# Fitting a minibinder to H/ACA ribonucleoprotein complex subunit 2

A phenylalanine sits near the end of a helix in H/ACA ribonucleoprotein complex subunit 2, offering its ring to any protein that settles alongside. Our target is the Panarthropoda version, and our starting binder has 88 residues and three helices. All structures and binding effects here are computed, and it would take experiments to confirm them.

Target sequence: MVEEESKAEEMEVDGGGEGKVSYEDRLLYVTPIAKPMASKKLTKKIYKLIKKAKKQKGFLRAGLKDVSTRIRKGDRGIVILAGDAQPIDCMCHLPCVCEELNIPYCYTPSRQDLGFAMGTLRKVMMMQVLPNADYQDLYDKVAEEIAALPVPQ

Starting binder: HSPLERELNMAKEVIRRMFRRKKEELLADIKNKSEDDLLDIMFELNGQFLVLKEKVSPQIRPELEEFFMEQMKEFSEEMEEELKKAHQ

Co-folded model of the target and the binder:
């Protein structure tokens, strides 16, 4: 009883500072090659877009194999990459493919936040979002803002 | 009940209180809240859960994660409906 009550009290989490990780804190862990990086506001729009696309079966793909397969089959939806992922060979090729095929793409800061936006606690390194009438206005706005990002050098 | 089962049940109750507090906060000012506010709250709850997860035994983490995501799904669906009602 006493030990269980003490443990329960230790488990309680302050709703304020301890449980928050800011966009700026996430940027500390991104790799130098994670460009173009979405701004704080665009990142939030992207997470909102992902949440809406998850509700539409077949309009959100996650993971290198699934995203690559969709692109090979002709899909040109927005590609989102996690900026805190280690730049392995497969991660290095996708930006080049997107540029060649005129696929809008950018990085967001965090694998964990990207996964959470799609409803999982697993880290997600990349995704593709397809356009759908239920969120077309948001999709178009995100694509436009991605196209306006500085061209990586 | 084993020590791990008791720990799991205690952690589940902490999660229920986390969601209850945020639900009450959102509903108290629902007319002035938006989907963007709900999204912020969902990420805040996720951050709180990540802190809780580090405090518990690794053996209960998989089931606790599943429980948290179920609670999050129910919370988000309920609050989306309440936002719609408040702004009709």

That phenylalanine is the target's F116, with L121 in the following loop. The site also includes a lysine-rich helix, K44 to K55, and a largely acidic N-terminal stretch around M11. Each variant makes one swap in the binder and is compared with the reference, the best design so far.

## 1. What does K55R do on helix 2?

K55R is predicted to leave binding about the same. The binder's lysine hydrogen-bonds to the backbone of target E10 and E12 and rests against M11. Arginine keeps those bonds, bonds to the M11 backbone too, and forms a salt bridge with target E18. The extra links bring no clear gain, so the starting design remains the reference.

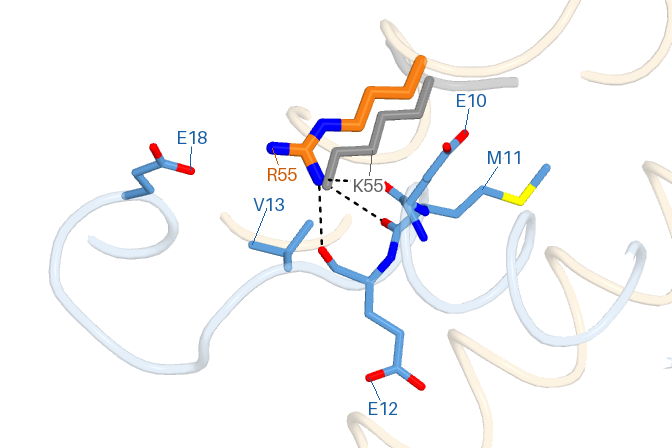
K55R beside target E10, M11, E12, V13 and E18, with the old side chain gray, the new one orange and target residues blue. The close-ups each come from a single predicted structure, whose polar contacts are dashed; the discussion ignores those that don't recur across predictions.

## 2. How does F43M compare with the ring it replaces?

Predicted binding hardly changes with F43M, and the swap is not kept. Methionine lies against target Y47, D113 and F116, just as phenylalanine does. Nearby, binder L39 gains contact with F116, while M72 loses it and M42 leaves target K51. A flexible hydrophobic chain seems an adequate substitute here.

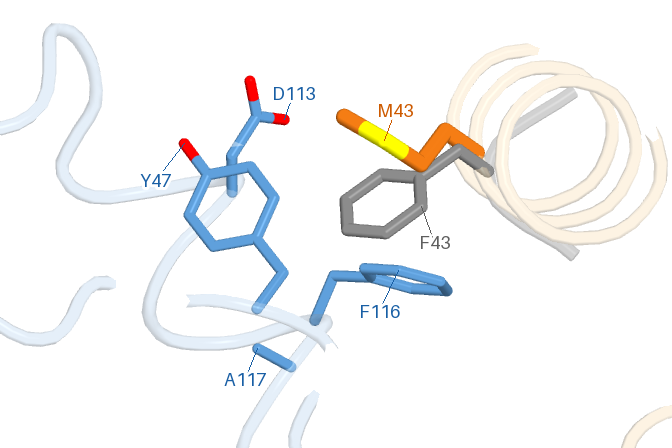
F43M with target Y47, D113, F116 and A117.

## 3. And the same exchange at F49M?

F49M is predicted to weaken binding sharply. Both side chains on helix 2 touch target L121, so the contacts alone do not explain the drop. Perhaps the broad, rigid ring covers that leucine better, or braces the binder's own helices. Phenylalanine stays.

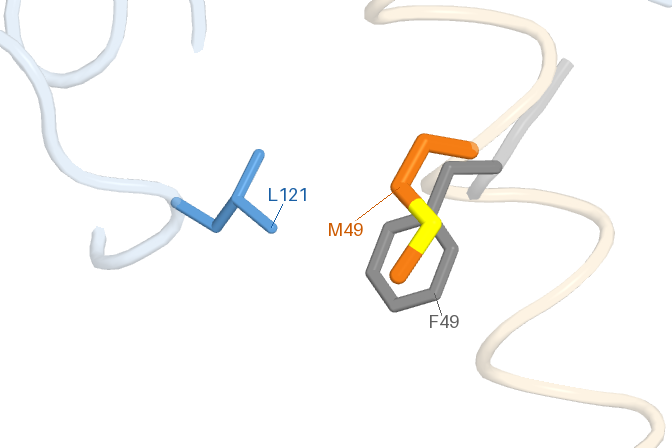
F49M next to target L121.

## 4. What happens when E7Q removes a charge?

E7Q makes no appreciable difference to predicted binding. On helix 1, the glutamate forms a salt bridge with target K7 and leans on M11. Glutamine, similar in size but neutral, retains only the M11 contact. That bridge appears dispensable, though the reference is unchanged.

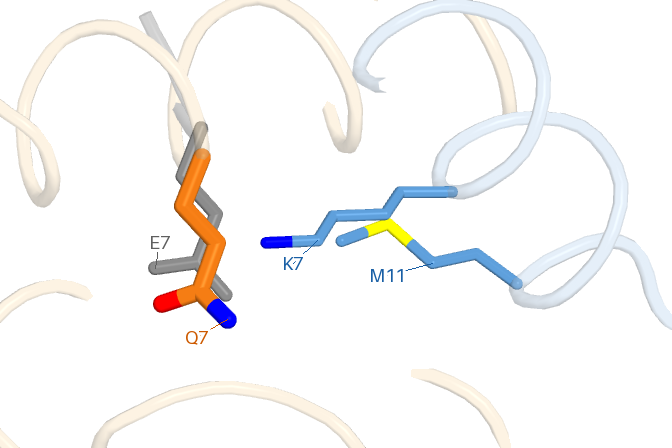
E7Q with target K7 and M11.

## 5. What about reversing a charge with R17E?

The model predicts that R17E greatly weakens binding. Arginine on helix 1 pairs with target E12, whereas glutamate finds no steady partner. Binder E7 also loses its hold on target K7, and binder M10 leaves A8. Putting a negative charge opposite an acidic stretch probably loosens this part of the interface, and R17 is retained.

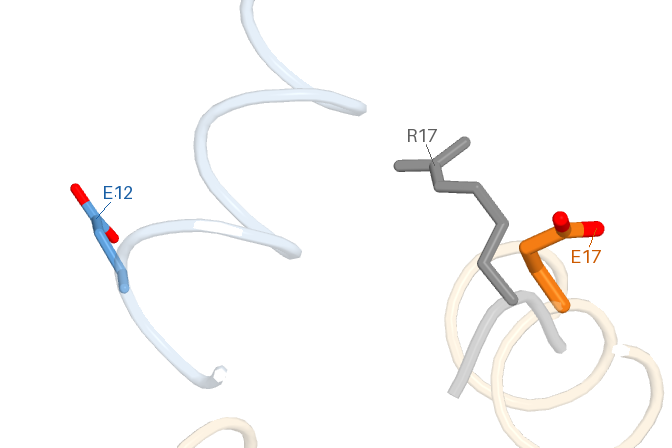
R17E and target E12.

## 6. Where does K55L take the design?

K55L is predicted to weaken binding and is set aside. Leucine only grazes target E10, and its side chain cannot make lysine's hydrogen bonds to the E10 and E12 backbone. Binder M10 also loses contact with target M11. Since arginine is tolerated, this position likely needs a long, positively charged hydrogen-bond donor.

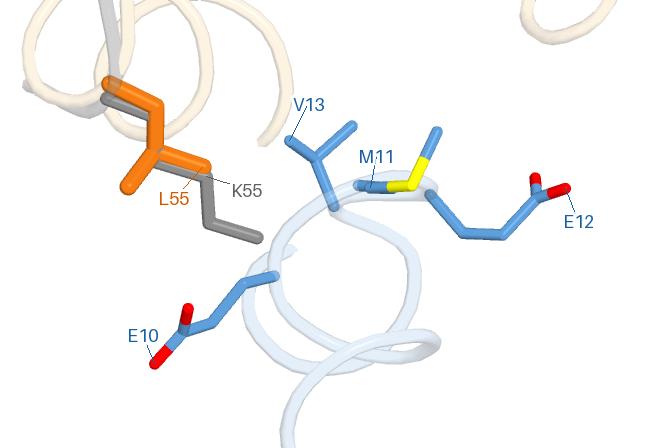
K55L with target E10, M11, E12 and V13.

## 7. What does M69Y do on helix 3?

With M69Y, predicted binding weakens dramatically. The methionine nestles against target F116, G119 and L121, but the tyrosine variant cannot be placed reliably on the target, so its contacts are unknown. One possibility is that a stiff, bulky ring cannot follow a surface that methionine bends to fit. M69 stays.

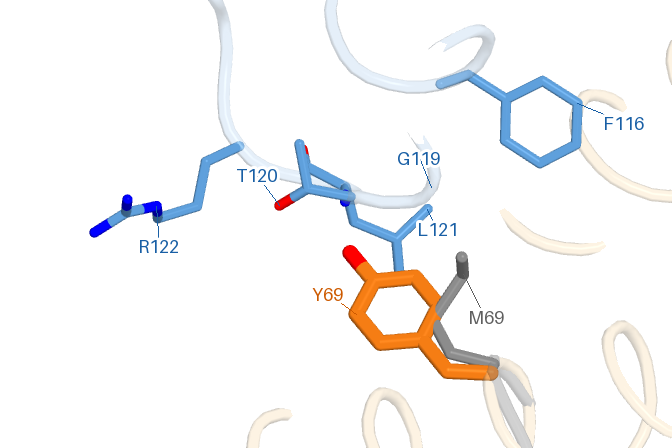
M69Y, laid onto the earlier design's pose, with target F116, G119, T120, L121 and R122.

## 8. How does F49E fare?

F49E is predicted to weaken binding severely and is dropped. The phenylalanine covers target L121; with glutamate, the model finds no dependable arrangement of the complex. A carboxylate is a poor partner for leucine, but hydrophobic methionine also fares badly here, so the ring's size and shape probably matter.

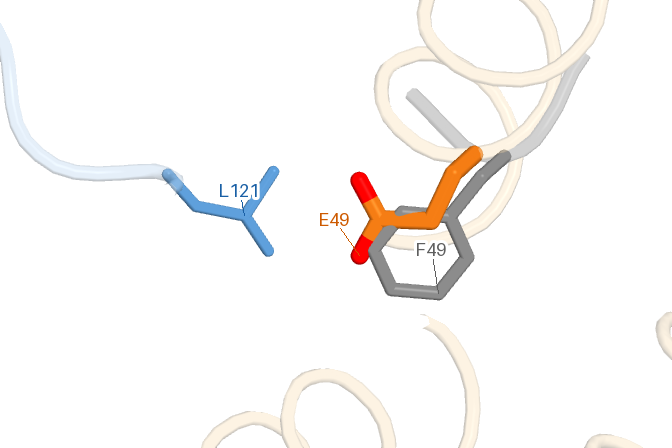
F49E beside target L121.

## 9. What comes of adding a side chain with G47D?

G47D is predicted to strengthen binding. The glycine on helix 2 only brushes target G19. Aspartate reaches target V21 and forms a salt bridge with R26, although it also comes near the like-charged D113. The new contacts seem to outweigh that repulsion, and replacing glycine may steady the helix too. This variant becomes the reference.

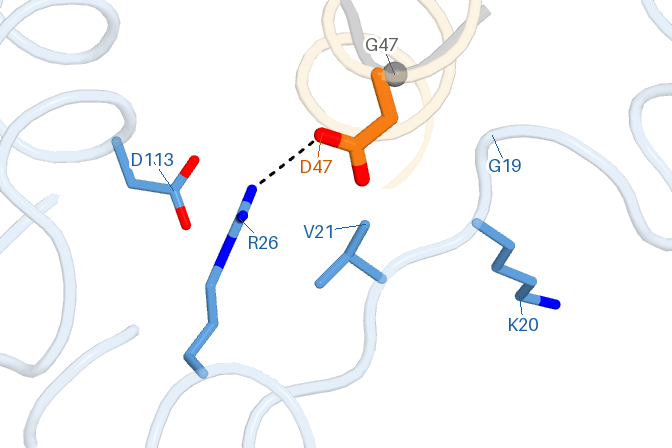
G47D among target G19, K20, V21, R26 and D113.

## 10. What does K55R do alongside D47?

In this background, K55R is predicted to have little effect on binding. Arginine preserves lysine's hydrogen bonds to the backbone of target E10 and E12 and its contact with M11, and adds a salt bridge to E18. Binder M10 meanwhile loses touch with target E4. The reference keeps its lysine.

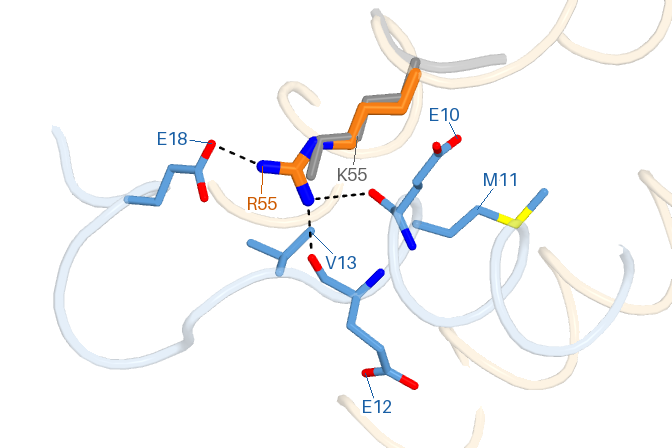
K55R with target E10, M11, E12, V13 and E18.

## 11. How does helix 1 respond to M10R?

Predicted binding holds roughly level with M10R, which is not carried forward. Methionine lies along target E4, K7 and M11; arginine stays on M11 and makes a salt bridge with E4. Binder E7 loses its packing against target K7, and binder K55 its bond to the target's E10 backbone. Gains and losses may simply cancel.

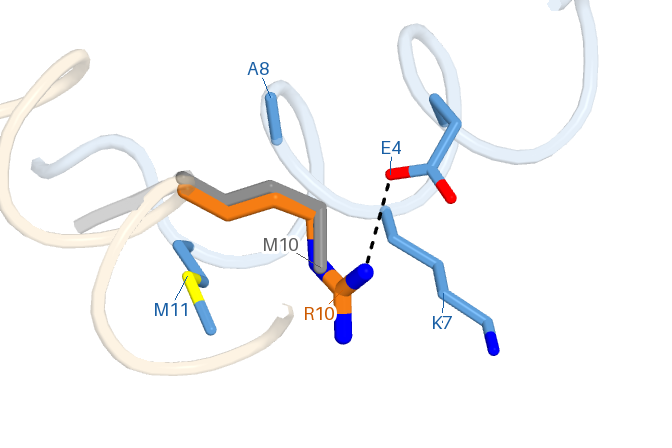
M10R with target E4, K7, A8 and M11.

## 12. What follows from the charge reversal E35K?

E35K is predicted to weaken binding by a wide margin. The glutamate on helix 2 pairs with target K52, while the lysine variant yields no trustworthy model of the complex. Repulsion is a plausible cause, since a positive charge would now face the target's lysine-rich helix. E35 is retained.

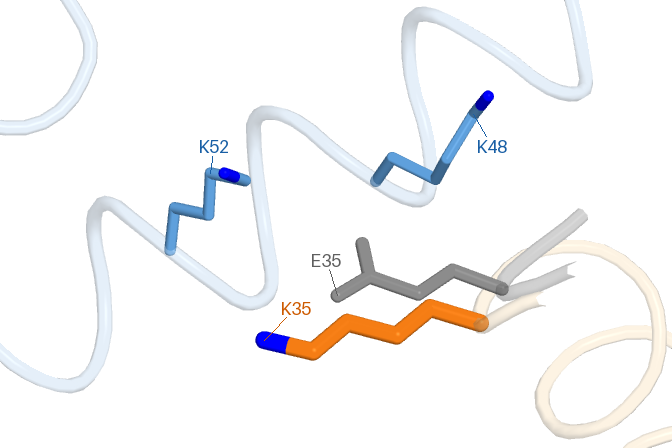
E35K with target K48 and K52.

## 13. What does M72R change on helix 3?

M72R is predicted to weaken binding substantially. Methionine presses against target F116, whereas arginine only skims F116, G119 and T120. Binder M69 picks up target T120, but M42 loses K51. Trading a hydrophobic contact for a charge with no acidic partner likely accounts for the cost, and the reference stands.

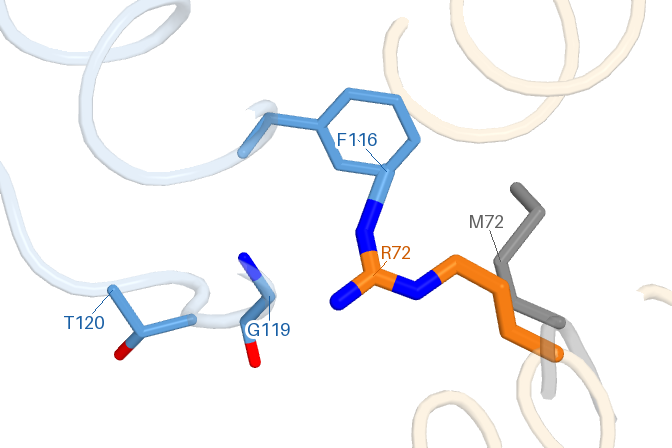
M72R near target F116, G119 and T120.

## 14. How does M69Y behave with D47 present?

Here too, M69Y is predicted to weaken binding heavily. Methionine's fit against target F116, G119 and L121 gives way to a complex that cannot be modelled with confidence. The same result in both backgrounds suggests that tyrosine suits this spot poorly, so methionine remains.

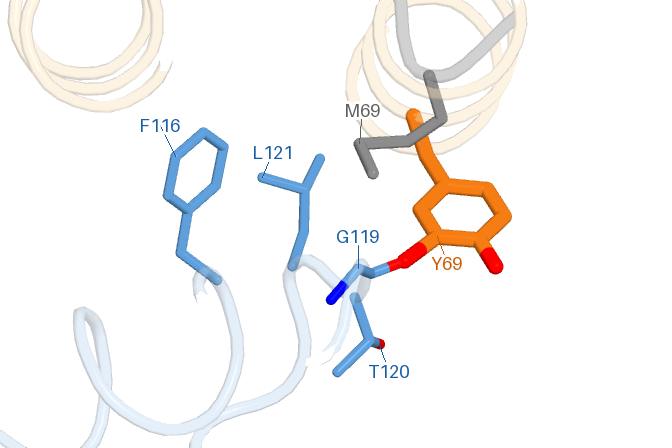
M69Y with target F116, G119, T120 and L121.

## 15. Does the extra carbon in V14I matter?

V14I leaves predicted binding essentially unchanged and is not adopted. Valine and isoleucine both sit against target M11 and E12, and the only loss is binder M10's contact with target E4. This spot on helix 1 seems to have room for a larger branched chain without rewarding it.

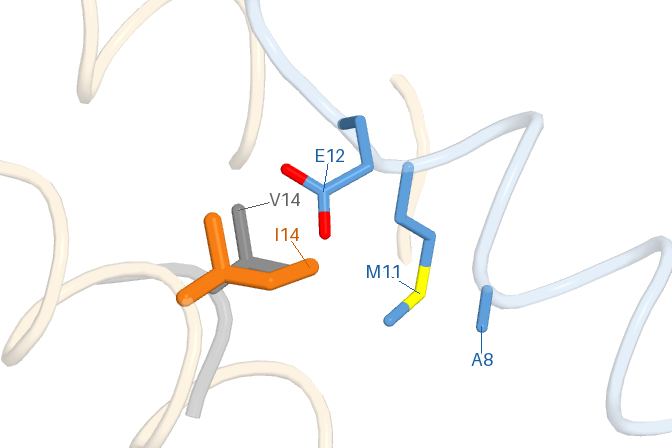
V14I with target A8, M11 and E12.

## 16. What is the effect of M72I?

M72I is predicted to strengthen binding. Isoleucine contacts target F116 as methionine does, and the visible gains lie nearby: binder F68 now reaches F116, and S76 hydrogen-bonds to target K51. Binder M10 loses target E4. Unlike arginine, a compact hydrophobic chain may help helix 3 settle against the target. The reference now carries G47D+M72I.

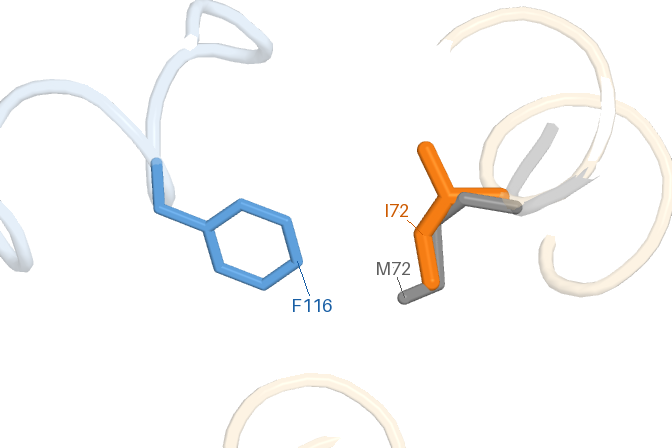
M72I beside target F116.

## 17. What does K55R do with I72 in place?

K55R again produces no clear shift in predicted binding. In this reference, lysine already reaches target E18, so arginine's salt bridge is nothing new, and its backbone bonds go to M11 and E12 in place of E10 and E12. Binder E35 gains contact with target K48, while F68 leaves F116. Lysine stays.

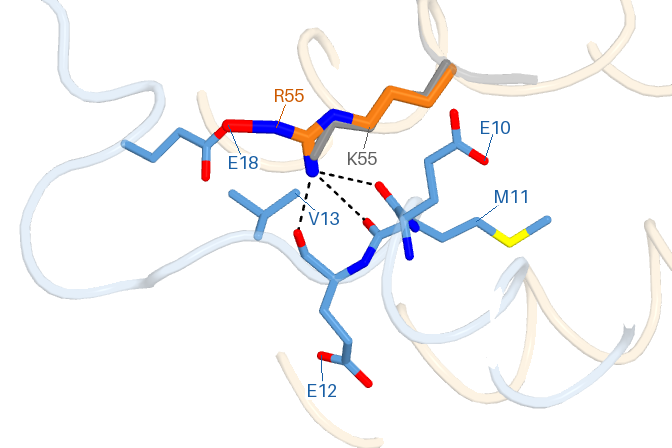
K55R among target E10, M11, E12, V13 and E18.

## 18. What does N46R do on helix 2?

N46R is predicted to strengthen binding, and it is kept. Asparagine touches only target F116. Arginine lies along both F116 and L121 and forms a salt bridge with D113, despite approaching the positive R26.

The neighbors adjust: binder D47 shifts its packing from target V21 to K20, M42 leaves F116, F43 leaves A117, and M10 regains target E4. Arginine probably suits this spot because its long stem covers hydrophobic surface while its tip finds an acid, a partner it lacks at position 72.

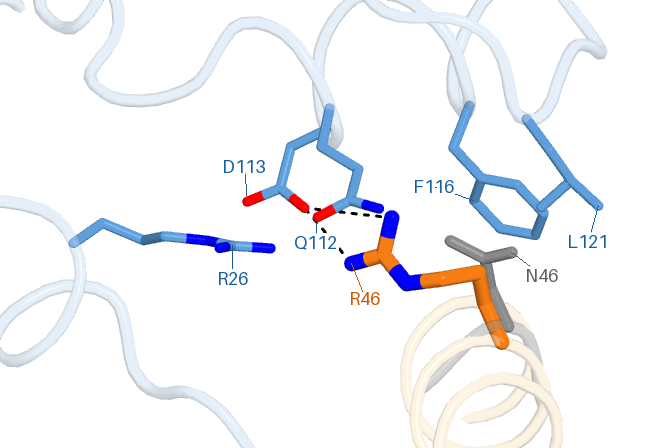
N46R with target R26, Q112, D113, F116 and L121.

## What this target wants from a binder

The best design overall is N46R+G47D+M72I, predicted to bind far more strongly than the start, with a confidently modelled interface.

Final binder: HSPLERELNMAKEVIRRMFRRKKEELLADIKNKSEDDLLDIMFELRDQFLVLKEKVSPQIRPELEEFFMEQIKEFSEEMEEELKKAHQ

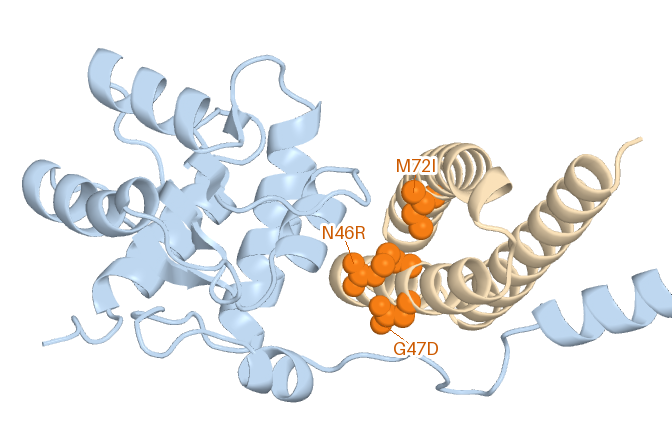
The final complex, with the target pale blue, the binder pale orange and side chains that differ from the start as orange spheres.

The predictions favor a well-fitted hydrophobic cover for target F116 and L121. On the binder, that means phenylalanine at 49, methionine at 69, isoleucine at 72, and either phenylalanine or methionine at 43. Methionine or glutamate at 49, tyrosine at 69 and arginine at 72 all carry large predicted costs.

At the rim of that patch, the models prefer arginine at binder position 46, reaching target D113, and aspartate at 47. In the final complex, the aspartate touches target K20 and hydrogen-bonds to the V21 backbone. Its earlier bridge to R26 is gone, so its value may not depend on that pairing.

Farther out, the predictions favor matching the target's local charge: binder E35 opposite target K52, binder R17 opposite target E12, and lysine or arginine at binder position 55 to bond with the target backbone around M11. Binder positions 7, 10 and 14 tolerate the swaps tried, and an added salt bridge is no guarantee of a predicted gain. The changes to avoid here are charge reversals at 17 and 35, and leucine at 55.